# Mutating a minibinder against a Nocardia CSD domain-containing protein

The target is a CSD domain-containing protein from Nocardia.

Target sequence: MPVDDKLPGWQRGQVTWFNAEKGFGYLTSASGDAVFVDYRTIDMPGYKTLSPGQTVVFTVTHTSGGPEATQVLPYPHAGDES

Starting binder sequence: SNDEIVKELDREIQDLFTEIARLLRRGKKDGNREMRRLLRKVKRLLGEFARESDDPDLVAQLRARYEFFKRMVEARQ

Here is the predicted structure of the unmutated complex.
């Protein structure tokens, strides 16, 4: 079952920019907000990286520097075509 | 095309985006002038990238990232 349909508090967004060497970047939420992402919050197997244009779901907290993701999941999942 | 020049320009632009992103995350008022300075440098390098690159999709992607960071910097004054 797709995780994003059942997770209260999660938002959909797209990766705008991500520096894989430094391990951080920015998402654009569905409402157009820029959200900071650190690689440590990316919940994926293997090397934790994101690609520009990639769709994700994420949770967010607000900091003095703006919105920051607290957990990020790639979306859609490989089994989501059913 | 000049693949070495294009790769170096891309690297320089990504380093500048990285520095802008660090300043944006810190949220300090005294970083606003520095971020605007970095954005001007990104714009100049993007002009060079566009002249040297034969990949219009990549040029468009970098321009969109520039506009994204520009909007974020402008929103923070």
């Amino acid at each position: 079952m797709p995780v994003d349909d059942k997770l209260p508090g999660w938002q959909r967004g797209q990766v705008t920019w991500f520096n894989a060497e430094k391990g951080f970047g920015y998402l654009t939420s569905a409402s157009g907000d820029a959200v900071f992402v650190d690689y440590r919050t990316i919940d994926m197997p293997g090397y934790k990286t994101l690609s520009p244009g990639q769709t994700v779901v994420f949770t967010v907290t607000h900091t003095s520097g703006g919105p920051e993701a607290t957990q990020v999941l790639p979306y859609p999942h490989a089994g989501d075509e059913s | 095309s000049n693949d070495e020049i294009v790769k170096e320009l891309d690297r320089e632009i990504q380093d500048l985006f990285t520095e802008i992103a660090r300043l944006l995350r810190r949220g300090k008022k005294d970083g606003n002038r520095e971020m605007r300075r970095l954005l001007r440098k990104v714009k100049r390098l993007l002009g060079e990238f566009a002249r040297e690159s034969d990949d219009p999709d990549l040029v468009a992607q970098l321009r969109a990232r520039y506009e994204f960071f520009k909007r974020m910097v402008e929103a923070r004054q």

All structures and binding outcomes here are computed rather than measured.

## Trial 1: Val18 and Ile69

The binder receives valine in place of Thr18 and isoleucine in place of Phe69. Thr18 lies against target Trp17 and Phe24 and hydrogen-bonds to target Asn19, while Phe69 meets target Trp17 and Tyr26.

The predicted outcome is a large loss of affinity, and the starting design stays. No reliable complex emerges. Losing a hydrogen-bonding hydroxyl, an aromatic ring or both may be responsible.

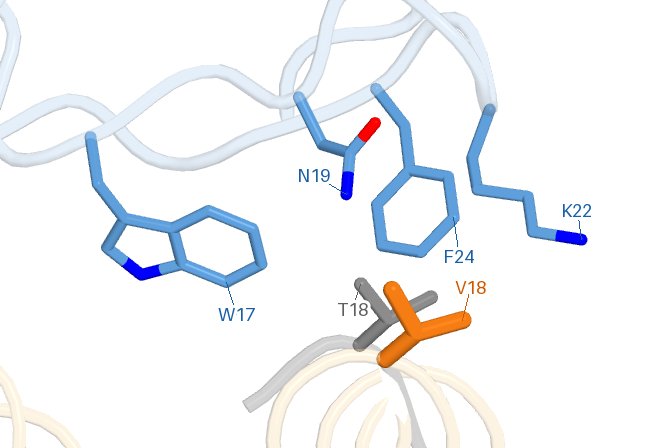
Valine in place of Thr18, with the old side chain gray, the new one orange, and target Trp17, Asn19, Lys22 and Phe24 blue. Only one of the repeated predictions is pictured each time, with dashes for its possible hydrogen bonds; the description keeps to bonds found in a majority of the models.

## Trial 2: His17 and Gln65

This trial puts histidine in place of Phe17, which touches target Trp17, and glutamine in place of Arg65, which touches target Pro52.

Swapped into the starting design, the pair greatly boosts predicted binding, giving the best design so far. His17 keeps the contact with target Trp17. Gln65 also reaches that ring and hydrogen-bonds to the backbone of target Thr16, and binder Arg22 no longer sits near the like charge of target Lys22. The added bond and reduced repulsion plausibly help, though neither mutation is tested alone.

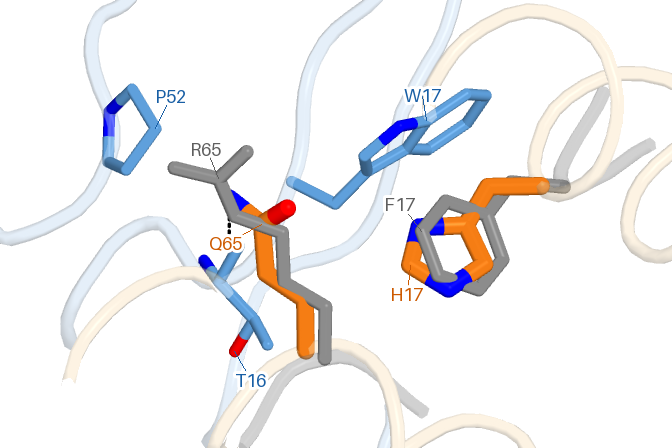
Glutamine in place of Arg65 and histidine in place of Phe17, with target Thr16, Trp17 and Pro52.

## Trial 3: Gln25 and Leu69

Next come glutamine in place of Arg25 and leucine in place of Phe69. Arg25, on helix 1, rests on target Phe36 and forms a salt bridge with target Glu68. Phe69, on helix 3, contacts target Trp17 and Tyr26.

The pair seems to diminish modelled affinity sharply and is dropped. The binder's placement is uncertain, but neutral glutamine cannot form a salt bridge, and leucine lacks a flat aromatic face.

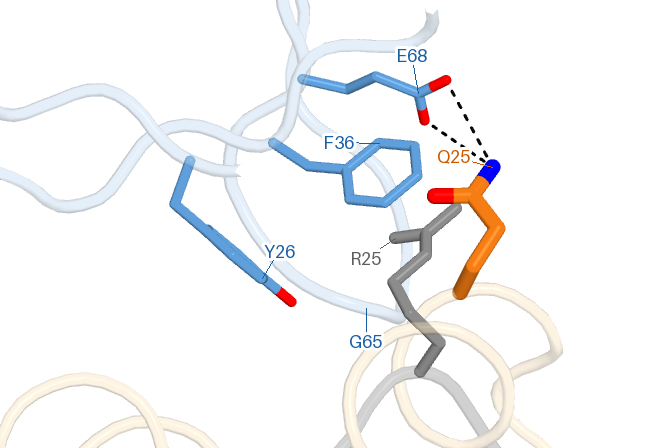
Glutamine in place of Arg25, with target Tyr26, Phe36, Gly65 and Glu68.

## Trial 4: Lys25 and Ile76

Lysine in place of Arg25 changes the partner of target Phe36 and Glu68. Isoleucine in place of Arg76 replaces a hydrogen-bond donor to the backbone of target Gly65.

In the computational screen, the pair weakens binding greatly and is set aside. No dependable structure results. Lysine keeps the charge but lacks arginine's flat guanidinium group, and isoleucine's side chain cannot hydrogen-bond, so either could matter.

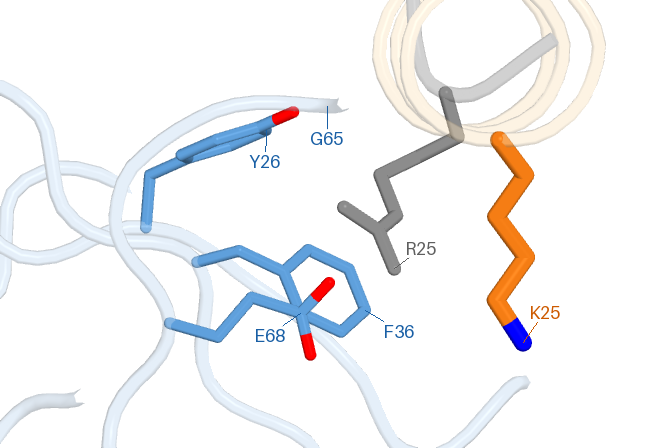
Lysine in place of Arg25, overlaid on the earlier complex, with target Phe36 and Glu68.

## Trial 5: Gly68 and Asn69

Helix 3 takes glycine in place of Phe68 and asparagine in place of Phe69. Phe68 covers target Thr16, Tyr26 and Ala34, and its neighbor touches target Trp17 and Tyr26.

The prediction is much reduced binding, so both phenylalanines stay. The binder finds no clear position, probably because considerable hydrophobic surface is gone. Glycine may also loosen the helix.

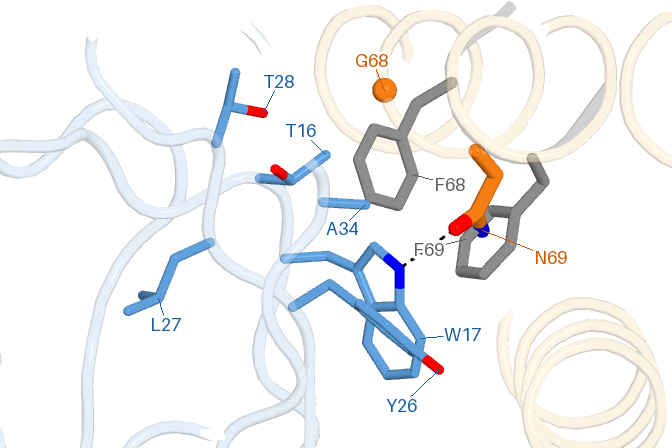
Glycine in place of Phe68 and asparagine in place of Phe69, with target Thr16, Trp17, Tyr26 and Ala34.

## Trial 6: Arg8 and Thr64

The mutations are arginine in place of Glu8, on helix 1, and threonine in place of Ala64, on helix 3. Neither original residue touches the target consistently.

The variant's predicted interaction gains strength, and it becomes the best design so far. The new residues make no steady contact either, so the contacts do not explain the gain.

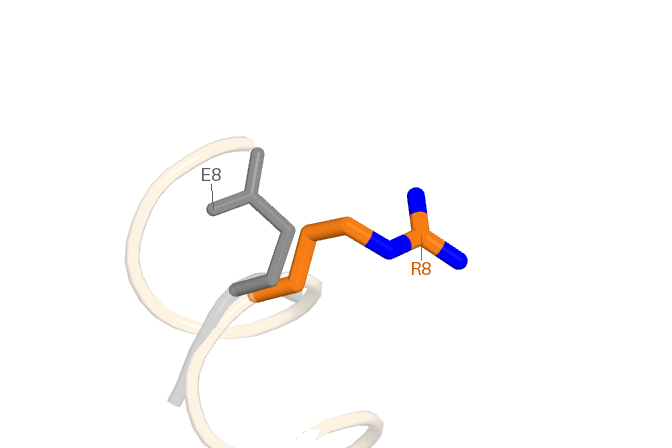
Arginine in place of Glu8, with no target residue close enough to draw.

## Trial 7: Val21 and Lys25

Helix 1 receives valine in place of Ala21 and lysine in place of Arg25. Ala21 nestles against target Trp17 and Phe24, while Arg25 engages target Phe36 and Glu68.

The predicted outcome is a steep loss of affinity, and neither mutation is kept. The modelled complex is unreliable. Branched valine may crowd the target's rings, but Lys25 also features in trial 4 and could account for the loss itself.

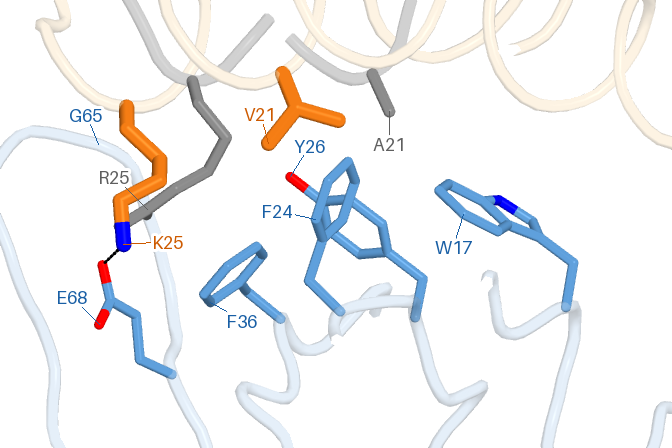
Valine in place of Ala21 and lysine in place of Arg25, with target Trp17, Phe24, Phe36 and Glu68.

## Trial 8: Lys61 and His65

This variant has lysine in place of Gln61, which touches target Pro52, and histidine in place of Gln65, which lies against target Thr16 and Trp17 and bonds to the former's backbone.

Introduced into the best design so far, the pair severely impairs predicted binding and is discarded. New contacts cannot be assigned with confidence. A rigid histidine ring may miss the backbone bond that flexible glutamine reaches.

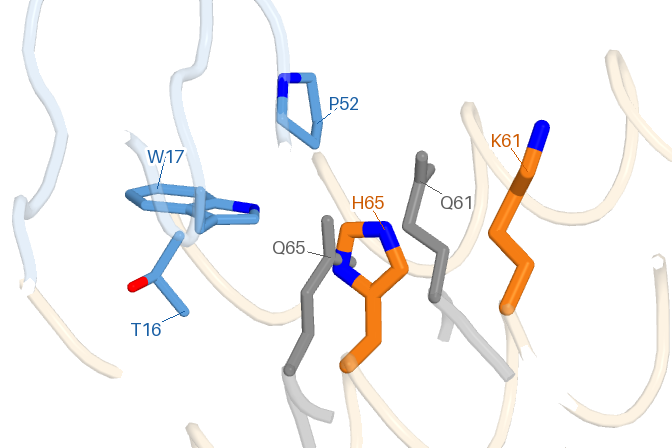
Histidine in place of Gln65 and lysine in place of Gln61, overlaid on the earlier complex, with target Thr16, Trp17 and Pro52.

## Trial 9: Tyr17 and Leu65

Tyrosine in place of His17 accompanies leucine in place of Gln65. Both original residues touch target Trp17, and Gln65 also bonds to the backbone of target Thr16.

The pair appears to diminish computed affinity greatly and is not retained. No convincing arrangement is found. Leucine's side chain cannot make the hydrogen bond, and tyrosine may be too long for its site.

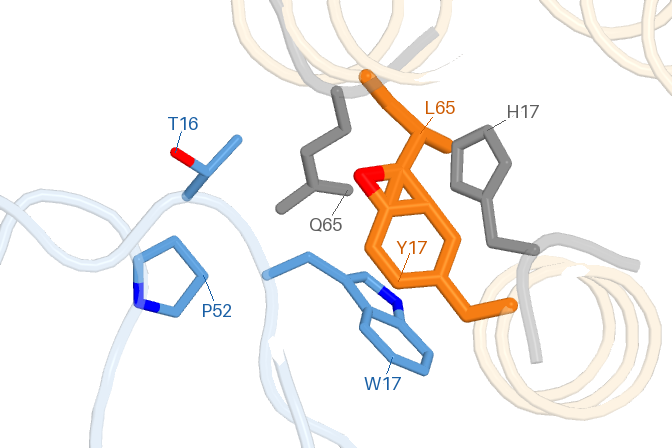
Tyrosine in place of His17 and leucine in place of Gln65, overlaid on the earlier complex, with target Thr16, Trp17 and Pro52.

## Trial 10: His65 and Thr68

Here the binder has histidine in place of Gln65, the partner of target Thr16 and Trp17, and threonine in place of Phe68, which covers target Thr16, Tyr26 and Ala34.

The screen predicts far weaker binding, so the pair is dropped. With the complex unresolved, one inference is that small, polar threonine leaves the patch uncovered. Histidine may also forfeit the backbone bond.

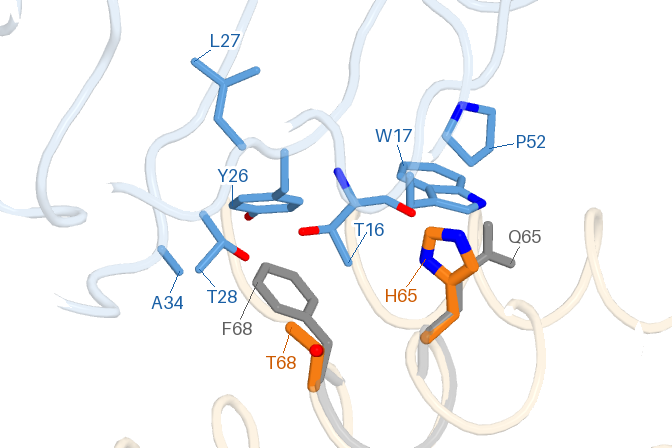
Threonine in place of Phe68 and histidine in place of Gln65, overlaid on the earlier complex, with target Thr16, Trp17, Tyr26 and Ala34.

## Trial 11: Phe14 and Val24

Helix 1 takes phenylalanine in place of Gln14, which hydrogen-bonds to target Trp17, and valine in place of Leu24, which only grazes target Tyr26.

The prediction is sharply reduced binding, and both mutations are left behind. The binding geometry is uncertain. Phenylalanine cannot replace glutamine's hydrogen bond, and valine suits helices less well than leucine, so both may contribute.

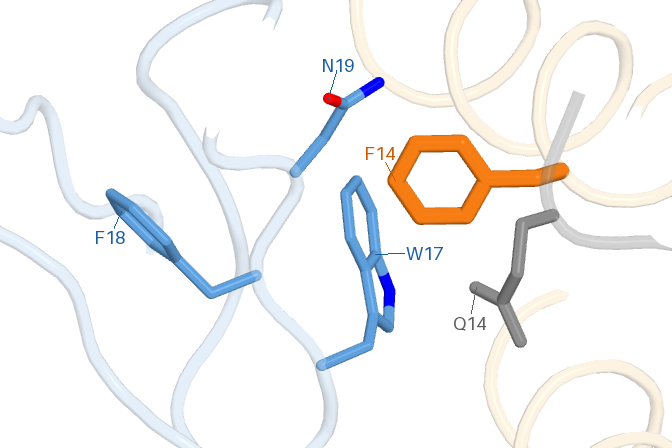
Phenylalanine in place of Gln14, with target Trp17, Phe18 and Asn19.

## Trial 12: Met65 and Tyr69

This trial combines methionine in place of Gln65 with tyrosine in place of Phe69. Both original residues contact target Trp17. Gln65 also bonds to target Thr16, and Phe69 meets target Tyr26.

The modelled interaction loses much of its strength against the best design so far, which stands. No trustworthy placement emerges. Methionine resembles glutamine in length but lacks its amide, while tyrosine adds a hydroxyl that may be costly to bury.

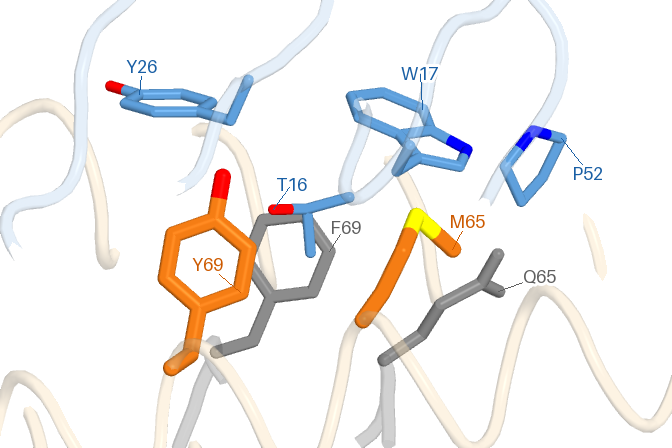
Methionine in place of Gln65 and tyrosine in place of Phe69, with target Thr16, Trp17, Tyr26 and Pro52.

## Trial 13: Val18 and His69

Valine in place of Thr18 now comes with histidine in place of Phe69. Thr18 touches target Trp17 and Phe24 and bonds to target Asn19. Phe69 spans target Trp17 and Tyr26.

The predicted outcome is a large loss of affinity, and the pair is rejected. Val18 contacts target Trp17, Asn19, Lys22 and Phe24 but makes no hydrogen bond. His69 touches and hydrogen-bonds to target Trp17 but loses target Tyr26. Elsewhere, binder Gln14 loses its bond to target Trp17, and binder Arg22 again approaches target Lys22. The new contacts apparently cannot repay the lost ones and the renewed repulsion.

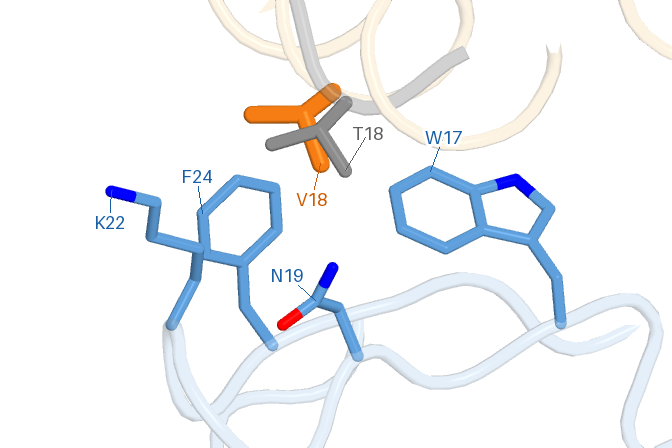
Valine in place of Thr18, with target Trp17, Asn19, Lys22 and Phe24.

## Trial 14: Phe24 and Leu61

The binder receives phenylalanine in place of Leu24, which brushes target Tyr26, and leucine in place of Gln61, which leans on target Pro52.

Placed in the best design so far, the pair strongly impairs predicted binding and is not kept. The variant has no well-defined position on the target, and the modest original contacts do not explain so large a loss.

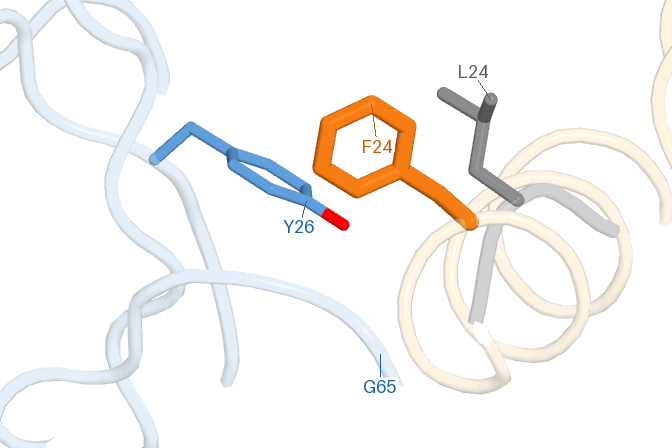
Phenylalanine in place of Leu24, with target Tyr26 and Gly65.

## Trial 15: Glu25 and Val68

The mutations are glutamate in place of Arg25, the partner of target Phe36 and Glu68, and valine in place of Phe68, which lies over target Thr16, Tyr26 and Ala34.

Together they seem to cut predicted affinity steeply and are discarded. No reliable structure is available, but glutamate would probably repel target Glu68, and valine may be too short to span the patch.

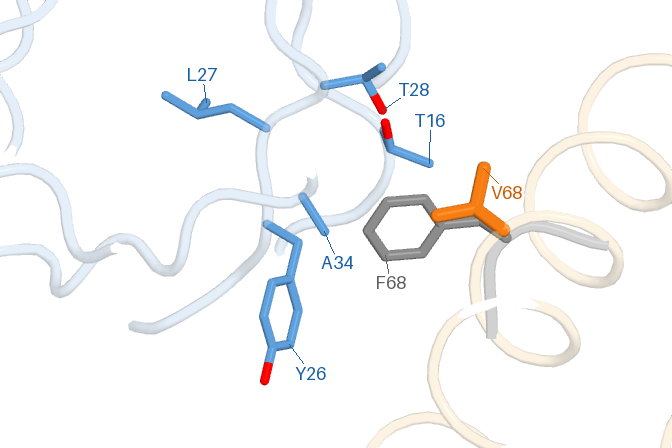
Valine in place of Phe68, overlaid on the earlier complex, with target Thr16, Tyr26 and Ala34.

## Trial 16: Glu61 and Tyr69

Helix 3 takes glutamate in place of Gln61, beside target Pro52, and tyrosine in place of Phe69, against target Trp17 and Tyr26.

In the computational screen, binding weakens greatly, so neither mutation is adopted. The complex is again uncertain. A second loss with Tyr69 casts suspicion on its hydroxyl, although a new charge beside nonpolar proline could also hurt.

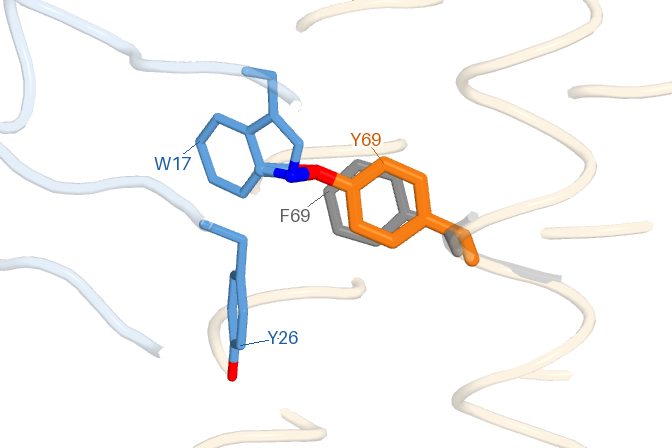
Tyrosine in place of Phe69, with target Trp17 and Tyr26.

## Trial 17: Tyr21 and Met65

Tyrosine in place of Ala21 is paired with methionine in place of Gln65. Ala21 sits against target Trp17 and Phe24, and Gln65 bonds to the backbone of target Thr16.

The prediction is greatly reduced binding, and the pair is dropped. The binder settles into no clear orientation. Tyrosine probably overfills a space suited to a methyl group, and methionine gives up the hydrogen-bonding amide.

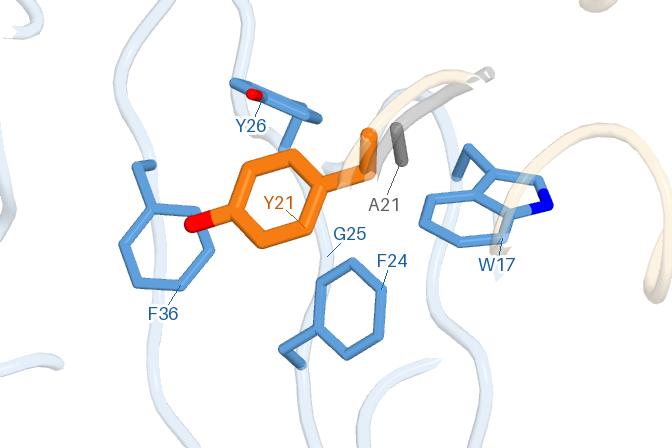
Tyrosine in place of Ala21, overlaid on the earlier complex, with target Trp17, Phe24, Tyr26 and Phe36.

## Trial 18: Phe17 and Met68

Phenylalanine in place of His17 restores the starting residue beside target Trp17. Methionine in place of Phe68 replaces the ring over target Thr16, Tyr26 and Ala34.

The predicted interaction gains strength over the best design so far, and both mutations are kept. Each new residue retains its predecessor's partners, so the contacts alone do not explain the gain. Flexible methionine may fit more closely, or phenylalanine may pack better against tryptophan.

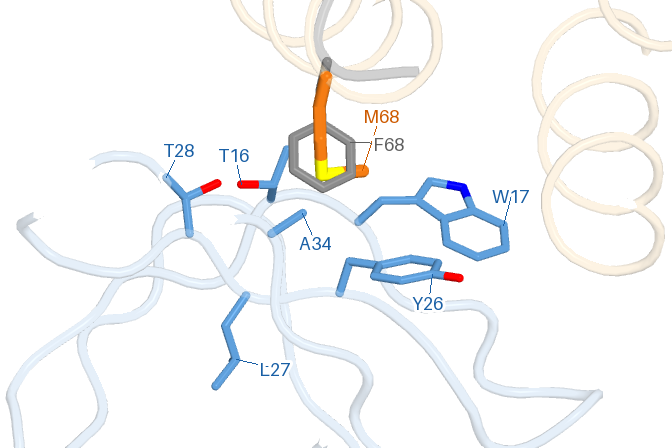
Methionine in place of Phe68, with target Thr16, Tyr26 and Ala34.

## The final design

The best design overall comes from trial 18 and is predicted to bind far better than the start, with a confidently modelled interface. It carries arginine in place of Glu8, threonine in place of Ala64, glutamine in place of Arg65 and methionine in place of Phe68.

Final binder sequence: SNDEIVKRLDREIQDLFTEIARLLRRGKKDGNREMRRLLRKVKRLLGEFARESDDPDLVAQLRTQYEMFKRMVEARQ

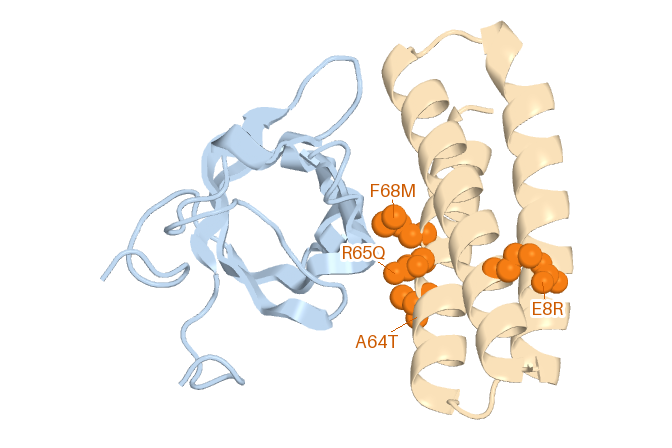
The final complex, with the target pale blue, the binder pale orange and side chains that differ from the start as orange spheres.

## What this target wants from a binder

The predictions favor two helices covering the aromatic residues on the target's strands, especially Trp17 and Tyr26. Because every trial pairs two mutations, preferences at single positions remain inferences.

On binder helix 1, they favor hydrogen bonds from Gln14 to target Trp17 and from Thr18 to target Asn19. Position 17 accommodates phenylalanine or histidine, and a small Ala21 fits against target Trp17 and Phe24. Arg25 offers both a flat surface for target Phe36 and a positive charge for target Glu68.

On helix 3, they favor Gln61 beside target Pro52 and the amide of Gln65 at the backbone of target Thr16. Phe69 supplies a nonpolar ring for target Trp17 and Tyr26, while the long hydrophobic side chains of Met68 and Met72 cover target Tyr26 and Ala34. Binder Arg8 and Thr64 are favored together despite making no steady contact.

The predictions disfavor variants that enlarge binder Ala21, put a short side chain at position 68, or exchange hydrogen-bonding residues for hydrophobic ones. Even conservative replacements, such as lysine at position 25 or tyrosine at position 69, appear only in variants expected to bind much more weakly.